# Editing a minibinder against an anti-sigma factor antagonist

The target is an anti-sigma factor antagonist from Candidatus Marinimicrobia, possibly a single domain of it.

Target sequence: MKFENEVLNETLIIRVKDTTFDARGVKQFKRDMFLAISESDFKNIIVNLENVRMVDSTGLGGLLFAKRQTDIRGGRCYLVNPKSRIVSLLKISKLENIFDVVDTEQAALEAIA

Starting binder: MSEKIVELLDELGEKFSKMSKADIEYYKEKYIKEFASKLKSEEEKKLFYRIADRIFNSLAKAQ

Folding the sequences together gives this model.
């Protein structure tokens, strides 16, 4: 599972590069986030899902893990460009009000500012 | 970061998610220390403590 990460303006940006976000991906996602926590101060998290076509129940748990980290820090958790299948999964799981969904990373950064 | 640190942090977080705010405040230092003791090197323990502080010390207050 491949990720790109950066910290900008108190915000951790994690870009999911694979089309599936599942148990293996979530393990690596958590590793990257714990490392970022150790190296940087941030309170907001952006998860870029533009390349992701499939999120399973473990993947959804990974997104909730990210939300918990922002809650602890008093920040916001944005999902960038989740495909309609993923948006539908959030609605069915009654999680659509937990995450802020936006089309681009820039839109998320502007909303945080 | 070693796989062991990630596993311990995840497991500790799961443990606290099942506890009340009062229990978290009372037991957090004990459990953080207990989980850190399972790591072999002082460098790993130091990293674990730093991350655990940033994640868990505000948990009882943030809720």
């Amino acid at each position: 599972m491949k990720f790109e990460n950066e910290v900008l303006n108190e915000t951790l940006i994690i870009r999911v590069k694979d089309t599936t976000f599942d148990a293996r991906g979530v393990k690596q996602f958590k590793r990257d986030m714990f490392l970022a926590i150790s190296e940087s101060d941030f309170k907001n998290i952006i998860v870029n899902l533009e390349n992701v076509r499939m999120v399973d129940s473990t993947g959804l748990g990974g997104l909730l893990f990210a939300k918990r980290q922002t809650d602890i820090r008093g920040g916001r958790c944005y999902l960038v460009n989740p495909k309609s299948r993923i948006v539908s999964l959030l609605k069915i799981s009654k999680l659509e009000n937990i995450f802020d969904v936006v089309d681009t990373e820039q839109a998320a950064l502007e909303a945080i500012a | 970061m070693s796989e062991k640190i990630v596993e311990l942090l995840d497991e500790l977080g799961e443990k606290f998610s099942k506890m009340s705010k009062a229990d978290i405040e009372y037991y957090k230092e004990k459990y953080i220390k207990e989980f850190a003791s399972k790591l072999k090197s002082e460098e790993e323990k130091k990293l674990f403590y730093r991350i655990a502080d940033r994640i868990f010390n505000s948990l009882a207050k943030a809720q």

Every structure and binding effect here is a computational prediction, not an experimental measurement.

## Trial 1: A62N

For this binder, A62N is predicted to be roughly binding-neutral. The alanine, at the end of helix 3, only grazes target D71 and I72, and the asparagine finds no lasting partner. Little is given up or gained, so the starting design remains the incumbent.

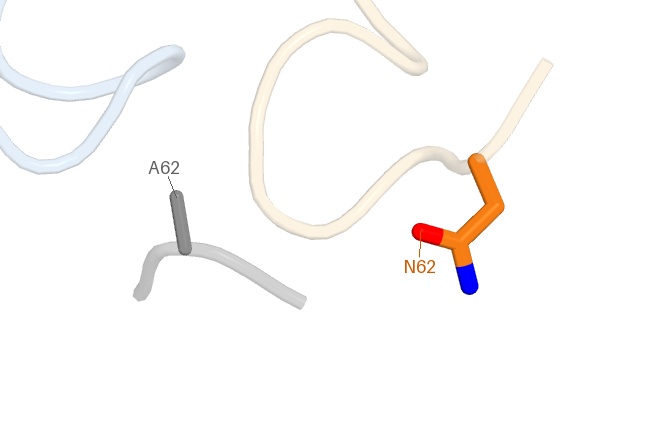
A62N with the old binder laid onto the new pose and no target residue near enough to draw; in the close-ups, old side chains are gray, new ones orange and target residues blue. Only one of the repeated predictions is pictured each time, with dashes for its possible hydrogen bonds; the text counts only contacts that most of the models share.

## Trial 2: E3D, L9M, R50F

Honestly, the E3D, L9M, R50F mutant looks like a step backward in predicted binding. In the incumbent, E3 forms a salt bridge with target K27, L9 rests on target F34, and R50 hydrogen-bonds to the backbone of target S38. Phenylalanine cannot donate that bond, but the variant has no reliable pose, so I cannot assign the blame. The incumbent stays.

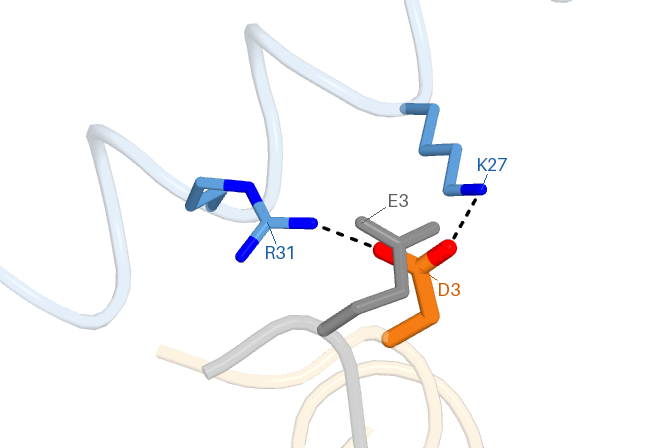
E3D with target K27 and R31.

## Trial 3: E3D, K33A, R50K, A62N

If E3D, K33A, R50K and A62N are introduced together, binding is expected to improve. D3, in helix 1, keeps the salt bridge to target K27 and adds one to R31. K50, in helix 3, preserves the hydrogen bond to the target's S38 backbone and now also leans against that residue. N62 hydrogen-bonds to the backbone of target I72, which it did not do as a lone edit. Position 33, in helix 2, stays clear of the target.

The new contacts plausibly help, though no single edit can take the credit. All four are carried into the new incumbent.

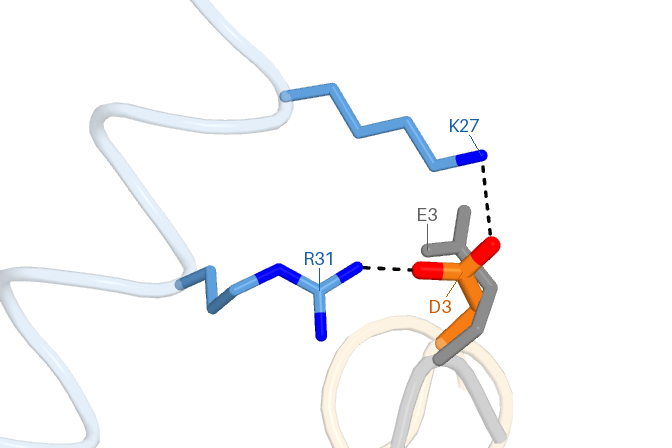
E3D beside target K27 and R31.

## Trial 4: V6E

V6E in the binder sharply weakens predicted binding. The helix 1 valine lies against target R31 and F34, and with glutamate the complex can no longer be modelled with confidence. An acid might seem attractive near so many basic residues, but this spot probably needs a nonpolar group to cover the phenylalanine ring. V6 is kept.

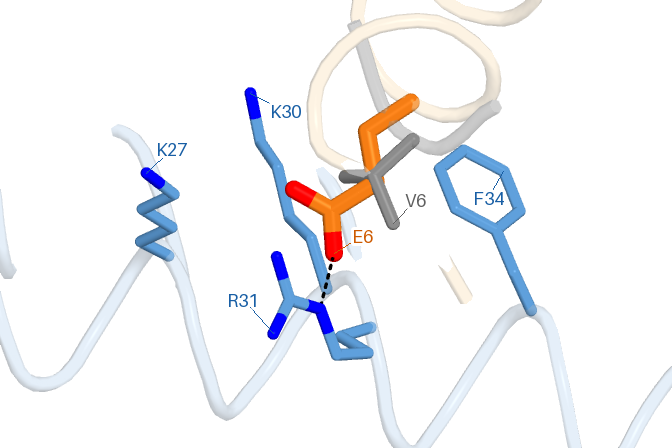
V6E among target K27, K30, R31 and F34.

## Trial 5: R54H

For this binder, R54H is predicted to hinder binding. From helix 3, the arginine hydrogen-bonds to the backbones of target I37 and S40 and pairs with D41. Histidine retains only the interactions with I37, and binder K50 loses its bond to target S38.

Helix 1 gains some contacts, including a salt bridge from D10 to target R68, but they apparently do not compensate. Histidine is probably too short and too rarely charged to serve the target's S40–D41 loop. The incumbent stands.

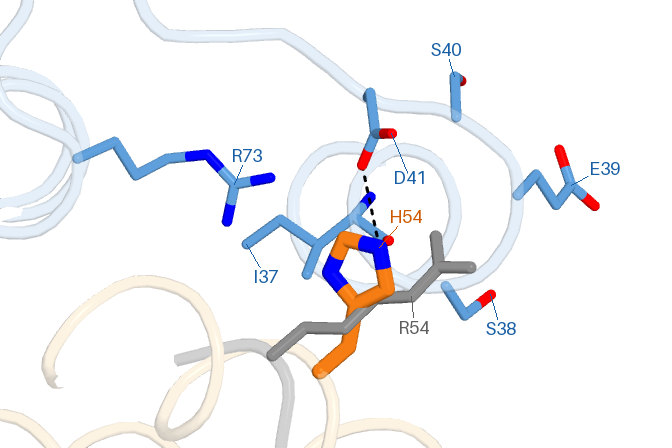
R54H with target I37, S38, S40 and D41.

## Trial 6: S2M, D10P, I51V

The S2M, D10P, I51V mutant looks like a big step backward in the predictions, and no trustworthy pose emerges. Binder S2 only brushes target R31, but D10 forms a salt bridge with target K30, and I51 sits against target F34 and S38. Proline removes the charge and is likely to distort helix 1, while valine trims the nonpolar contact. Either could matter, and none of the edits is kept.

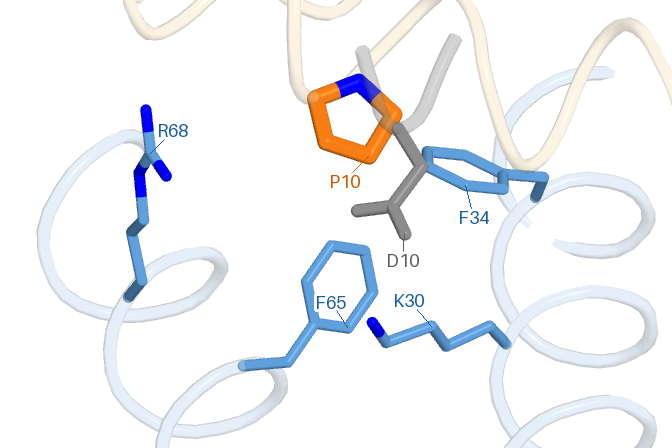
D10P with target K30, F34, F65 and R68.

## Trial 7: D10E, I51A, S58R

If D10E, I51A and S58R go into the binder, binding is expected to weaken greatly. The position of the bound variant is uncertain, so I can only reason from the incumbent. Glutamate keeps the charge facing target K30 but changes its reach. Alanine removes most of the side chain lying on target F34, and arginine puts bulk where S58 just skims target I72. These effects cannot be separated, and the incumbent stays.

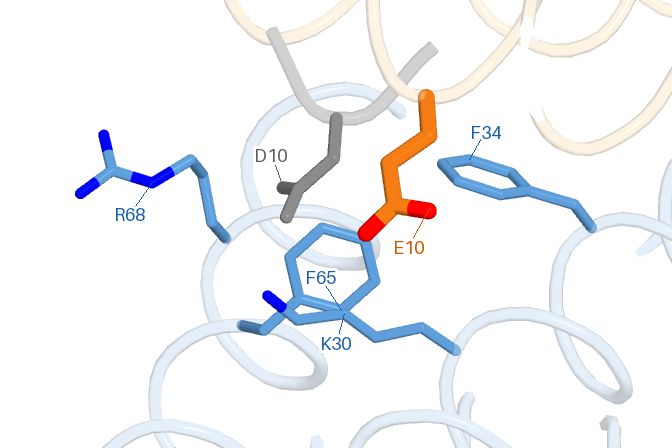
D10E with target K30, F34, F65 and R68.

## Trial 8: E7D

E7D in the binder strengthens predicted binding. The glutamate in helix 1 has no lasting partner, whereas the shorter aspartate forms a salt bridge with target K27, which binder D3 relinquishes. Binder M1, V6 and R54 also settle against target R31, K27 and S38, respectively. Since the salt bridge merely changes hands, the benefit may come from a slightly closer overall fit. This variant becomes the incumbent.

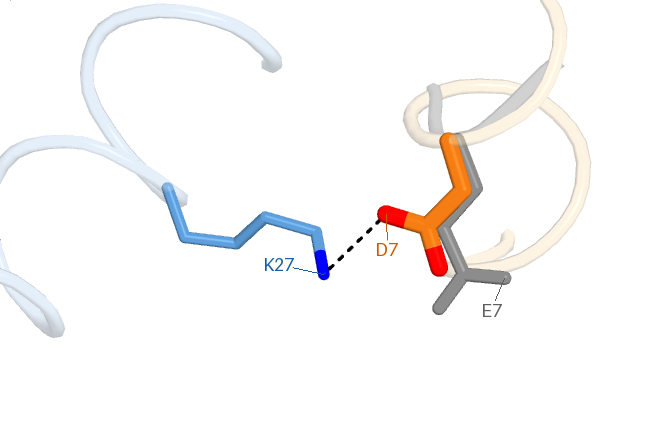
E7D with target K27.

## Trial 9: L9K

For this binder, L9K is predicted to hinder binding severely. The leucine in helix 1 lies on target F34, and the lysine variant yields no dependable model of the complex. As at position 6, a charge replaces a hydrophobic neighbor of that ring, and the cost of shielding it from water is a likely reason. L9 is retained.

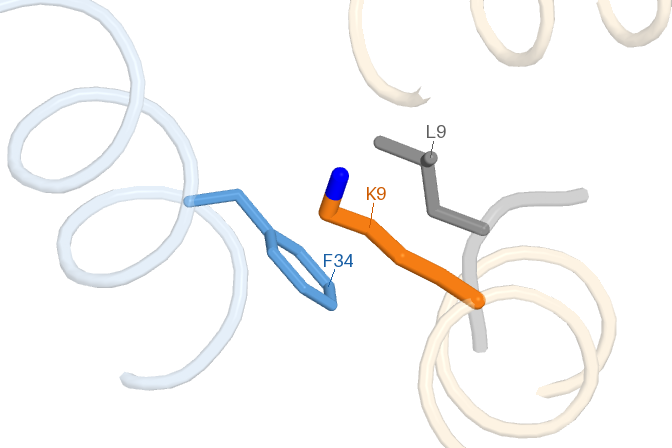
L9K with target F34.

## Trial 10: D3N, L9I, R54K, S58A

The D3N, L9I, R54K, S58A mutant looks like a step backward in modelled binding. The neutral N3 loses the salt bridge to target R31 and the contact with K27. I9 still meets target F34. K54 keeps its hold on target I37, loses S38, and gains a salt bridge to D41 and a backbone hydrogen bond to R73.

Further along helix 3, A58 no longer reaches target R73, and L59 comes away from target I72. Losses at both ends of the interface could explain the result without the lysine being at fault. The incumbent is unchanged.

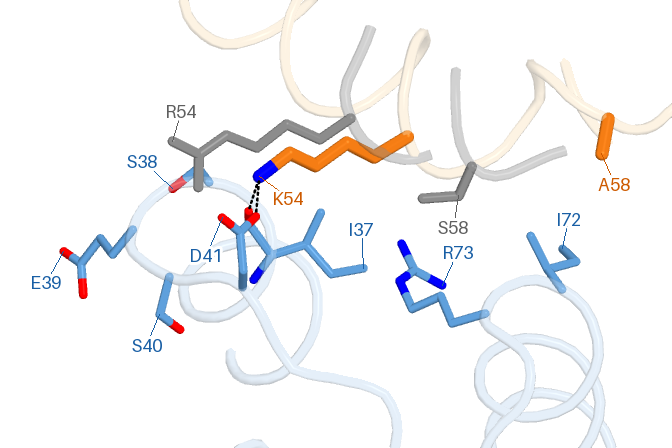
R54K and S58A with target I37, S38, D41, I72 and R73.

## Trial 11: S2E, D10F, I51T, R54N

If S2E, D10F, I51T and R54N are introduced, binding is expected to fall steeply. No convincing bound arrangement is found. Beyond the peripheral change at position 2, the edits remove the acid that pairs with target K30, put a hydroxyl beside target F34, and shorten the side chain that bonds to the backbone of target I37 and S38. Any of these could hurt, and all four edits are dropped.

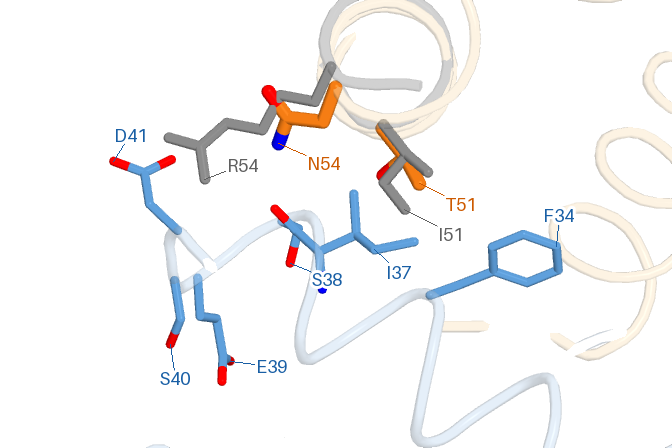
R54N and I51T, with the variant laid onto the earlier design's pose, near target F34, I37, S38 and D41.

## Trial 12: D3N, K50F, R54V, S58A

D3N, K50F, R54V and S58A in the binder together weaken predicted binding drastically, leaving its placement unresolved. In the incumbent, K50 and R54 donate hydrogen bonds to the target backbone around I37 and S38, which neither phenylalanine nor valine side chains can do. That is my leading suspicion, although D3N and S58A also belong to the unfavorable set in trial 10. The incumbent stays.

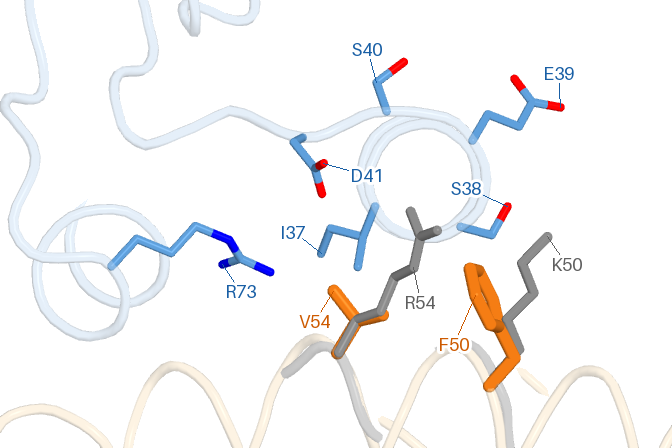
R54V and K50F, with the variant laid onto the earlier design's pose, near target I37, S38, S40 and D41.

## Trial 13: L9K, D10N, R54W, L59H

For this binder, the combination of L9K, D10N, R54W and L59H is predicted to be very damaging. There is no credible pose to inspect. L9K is already costly alone, so we learn little about the rest: neutralizing the partner of target K30, putting a bulky ring by target I37, and placing a polar residue on target I72. Nothing is carried forward.

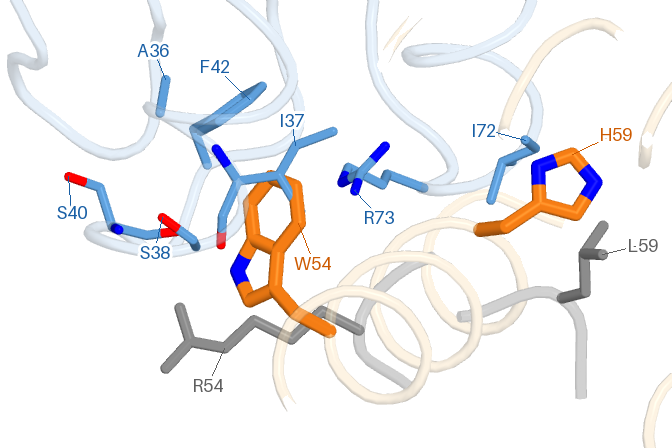
R54W and L59H, with the variant laid onto the earlier design's pose, near target I37, S38, I72 and R73.

## Trial 14: I5L

Honestly, the I5L mutant looks like an improvement in predicted binding. Neither residue makes a sustained contact with the target, so the effect appears indirect. Along the same helix, V6 now touches target K30, and D10 lies against target F34 and F65. Leucine favors helices more than β-branched isoleucine does and may seat helix 1 better, though the contacts do not establish that. I5L joins the incumbent.

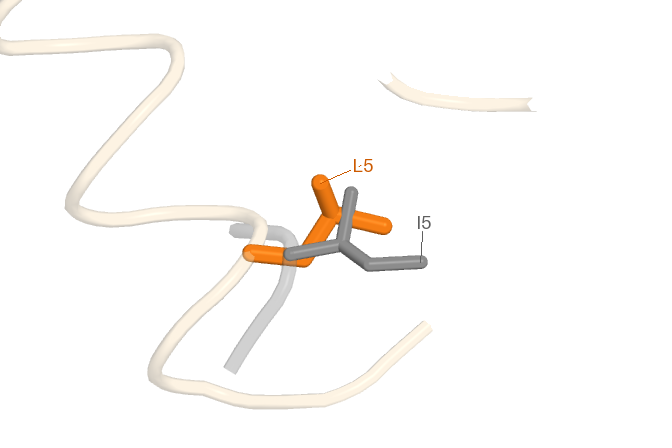
I5L, with no target residue near enough to draw.

## Trial 15: N62K

If N62K is introduced, binding is expected to weaken. The asparagine hydrogen-bonds to the backbones of target I72 and R73 and rests against R73. Lysine instead bonds to the backbone of target D71 and lies along D71 and I72, giving up R73. A short neutral amide may suit this spot better than a long cation beside an arginine. N62 stays.

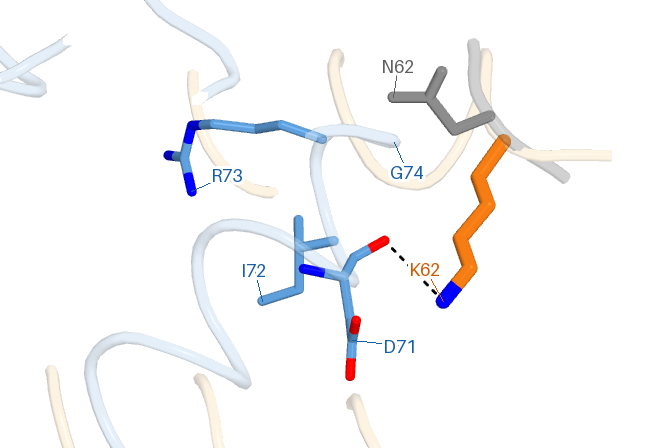
N62K with target D71, I72, R73 and G74.

## Trial 16: L12I, S17V, R54K

L12I, S17V and R54K in the binder jointly strengthen predicted binding. Position 12 remains out of contact. Where S17 only grazes target R68 and I72, valine nestles against both, extending the nonpolar footprint of helix 1. K54 preserves the arginine's bonds to the backbones of target I37 and S40 and its salt bridge to D41, though not its contact with S38. Target K27 passes from binder D7 back to D3 and loses touch with V6.

V17 is the most visible gain, but it is never tested alone. All three edits enter the incumbent.

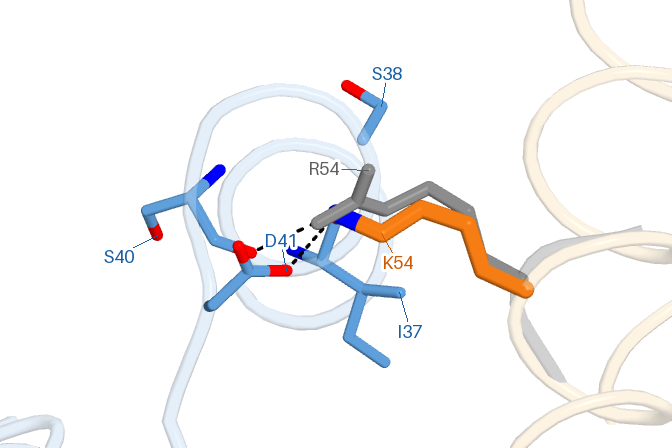
R54K with target I37, S38, S40 and D41.

## Trial 17: L59Y

For this binder, L59Y is predicted to hinder binding. Tyrosine touches target I72 just as leucine does, so the local contacts do not explain the loss. The changes are in helix 1, where D10 shifts from target F34 and F65 toward K30, and D7 takes target K27 from D3. The larger ring may nudge the whole binder. L59 is kept.

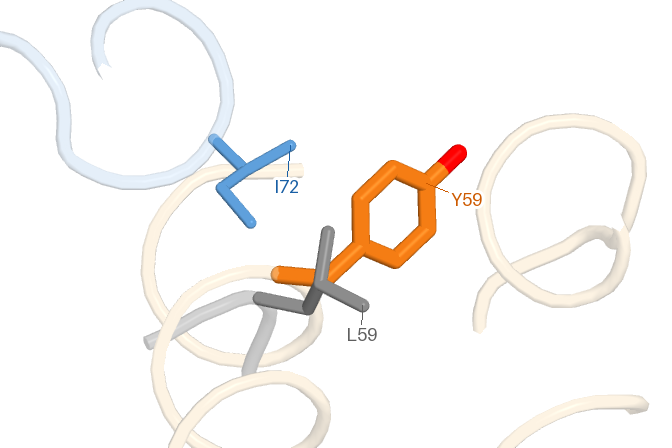
L59Y with target I72.

## Trial 18: L9V

The L9V mutant looks like a large step backward in modelled binding. Valine still touches target F34, binder E14 gains a salt bridge to target R68, and target K27 again switches from D3 to D7. None of this accounts for so large a drop. Perhaps the shorter, β-branched side chain covers the ring less fully or supports helix 1 less well. The incumbent keeps its leucine.

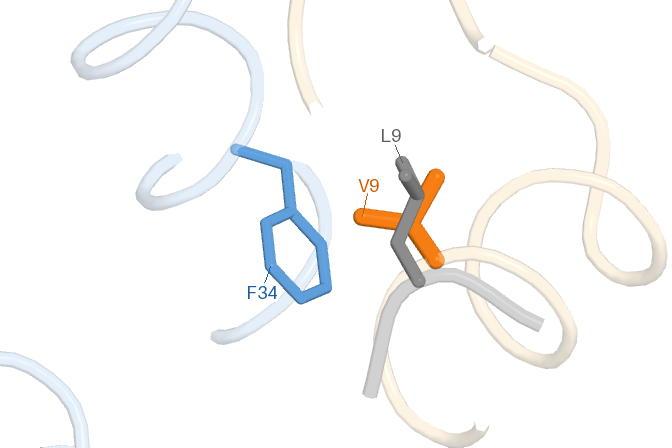
L9V with target F34.

## Trial 19: G13V, Y26K, F35L

If G13V, Y26K and F35L are introduced, binding is expected to weaken. In helix 1, G13 only skims target R68 and I72, while valine presses against target F34 and R68. Meanwhile binder D10 loses target F34, V6 moves from target K30 to K27, and D7 replaces D3 as the partner of K27.

The valine may crowd the interface. Alternatively, losing aromatic residues at binder positions 26 and 35, both in helix 2 and away from the target, may unsettle the fold. The incumbent stays.

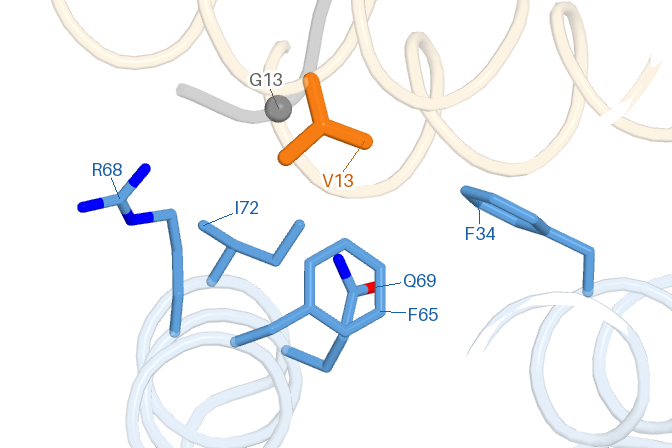
G13V with target F34, F65, R68 and I72.

## The final design and what the target wants

The best design overall is the incumbent from trial 16, carrying E3D, I5L, E7D, L12I, S17V, K33A, R50K, R54K and A62N. It is predicted to bind far better than the starting design, with a confidently modelled interface.

Final binder: MSDKLVDLLDEIGEKFVKMSKADIEYYKEKYIAEFASKLKSEEEKKLFYKIADKIFNSLAKNQ

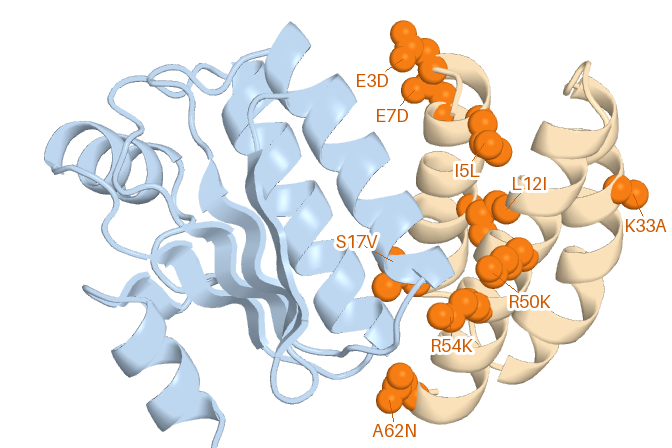
The whole final complex, with the target in pale blue, the binder in pale orange and side chains that differ from the start as orange spheres.

The predictions favor a hydrophobic cluster around target F34, supplied by binder M1, V6, L9 and I51. Position 9 prefers leucine to either lysine or valine, and position 6 prefers valine to glutamate. A second nonpolar patch, around target I72, is met by binder V17, I55 and L59, with the small S58 alongside. Tyrosine is disfavored at position 59.

Along helix 1, they favor acids facing the target's basic residues. Binder D3 pairs with target K27 and R31, D7 is an alternative partner for K27, and D10 pairs with K30 and R68. Every replacement of D10 or I51 fares poorly, though always in company with other edits. Just off the interface, leucine is preferred to isoleucine at position 5.

Along helix 3, they favor long, positively charged donors at positions 50 and 54, reaching the target backbone at I37, S38 and S40 and the carboxylate of D41. Lysine or arginine can serve, while histidine at 54 falls short. Asparagine is preferred to lysine at position 62, against target I72 and R73.

The changes to avoid, on these predictions, are charges at binder positions 6 and 9, a smaller side chain at 9 and, more tentatively, proline within helix 1 or nonpolar replacements for the donors at 50 and 54.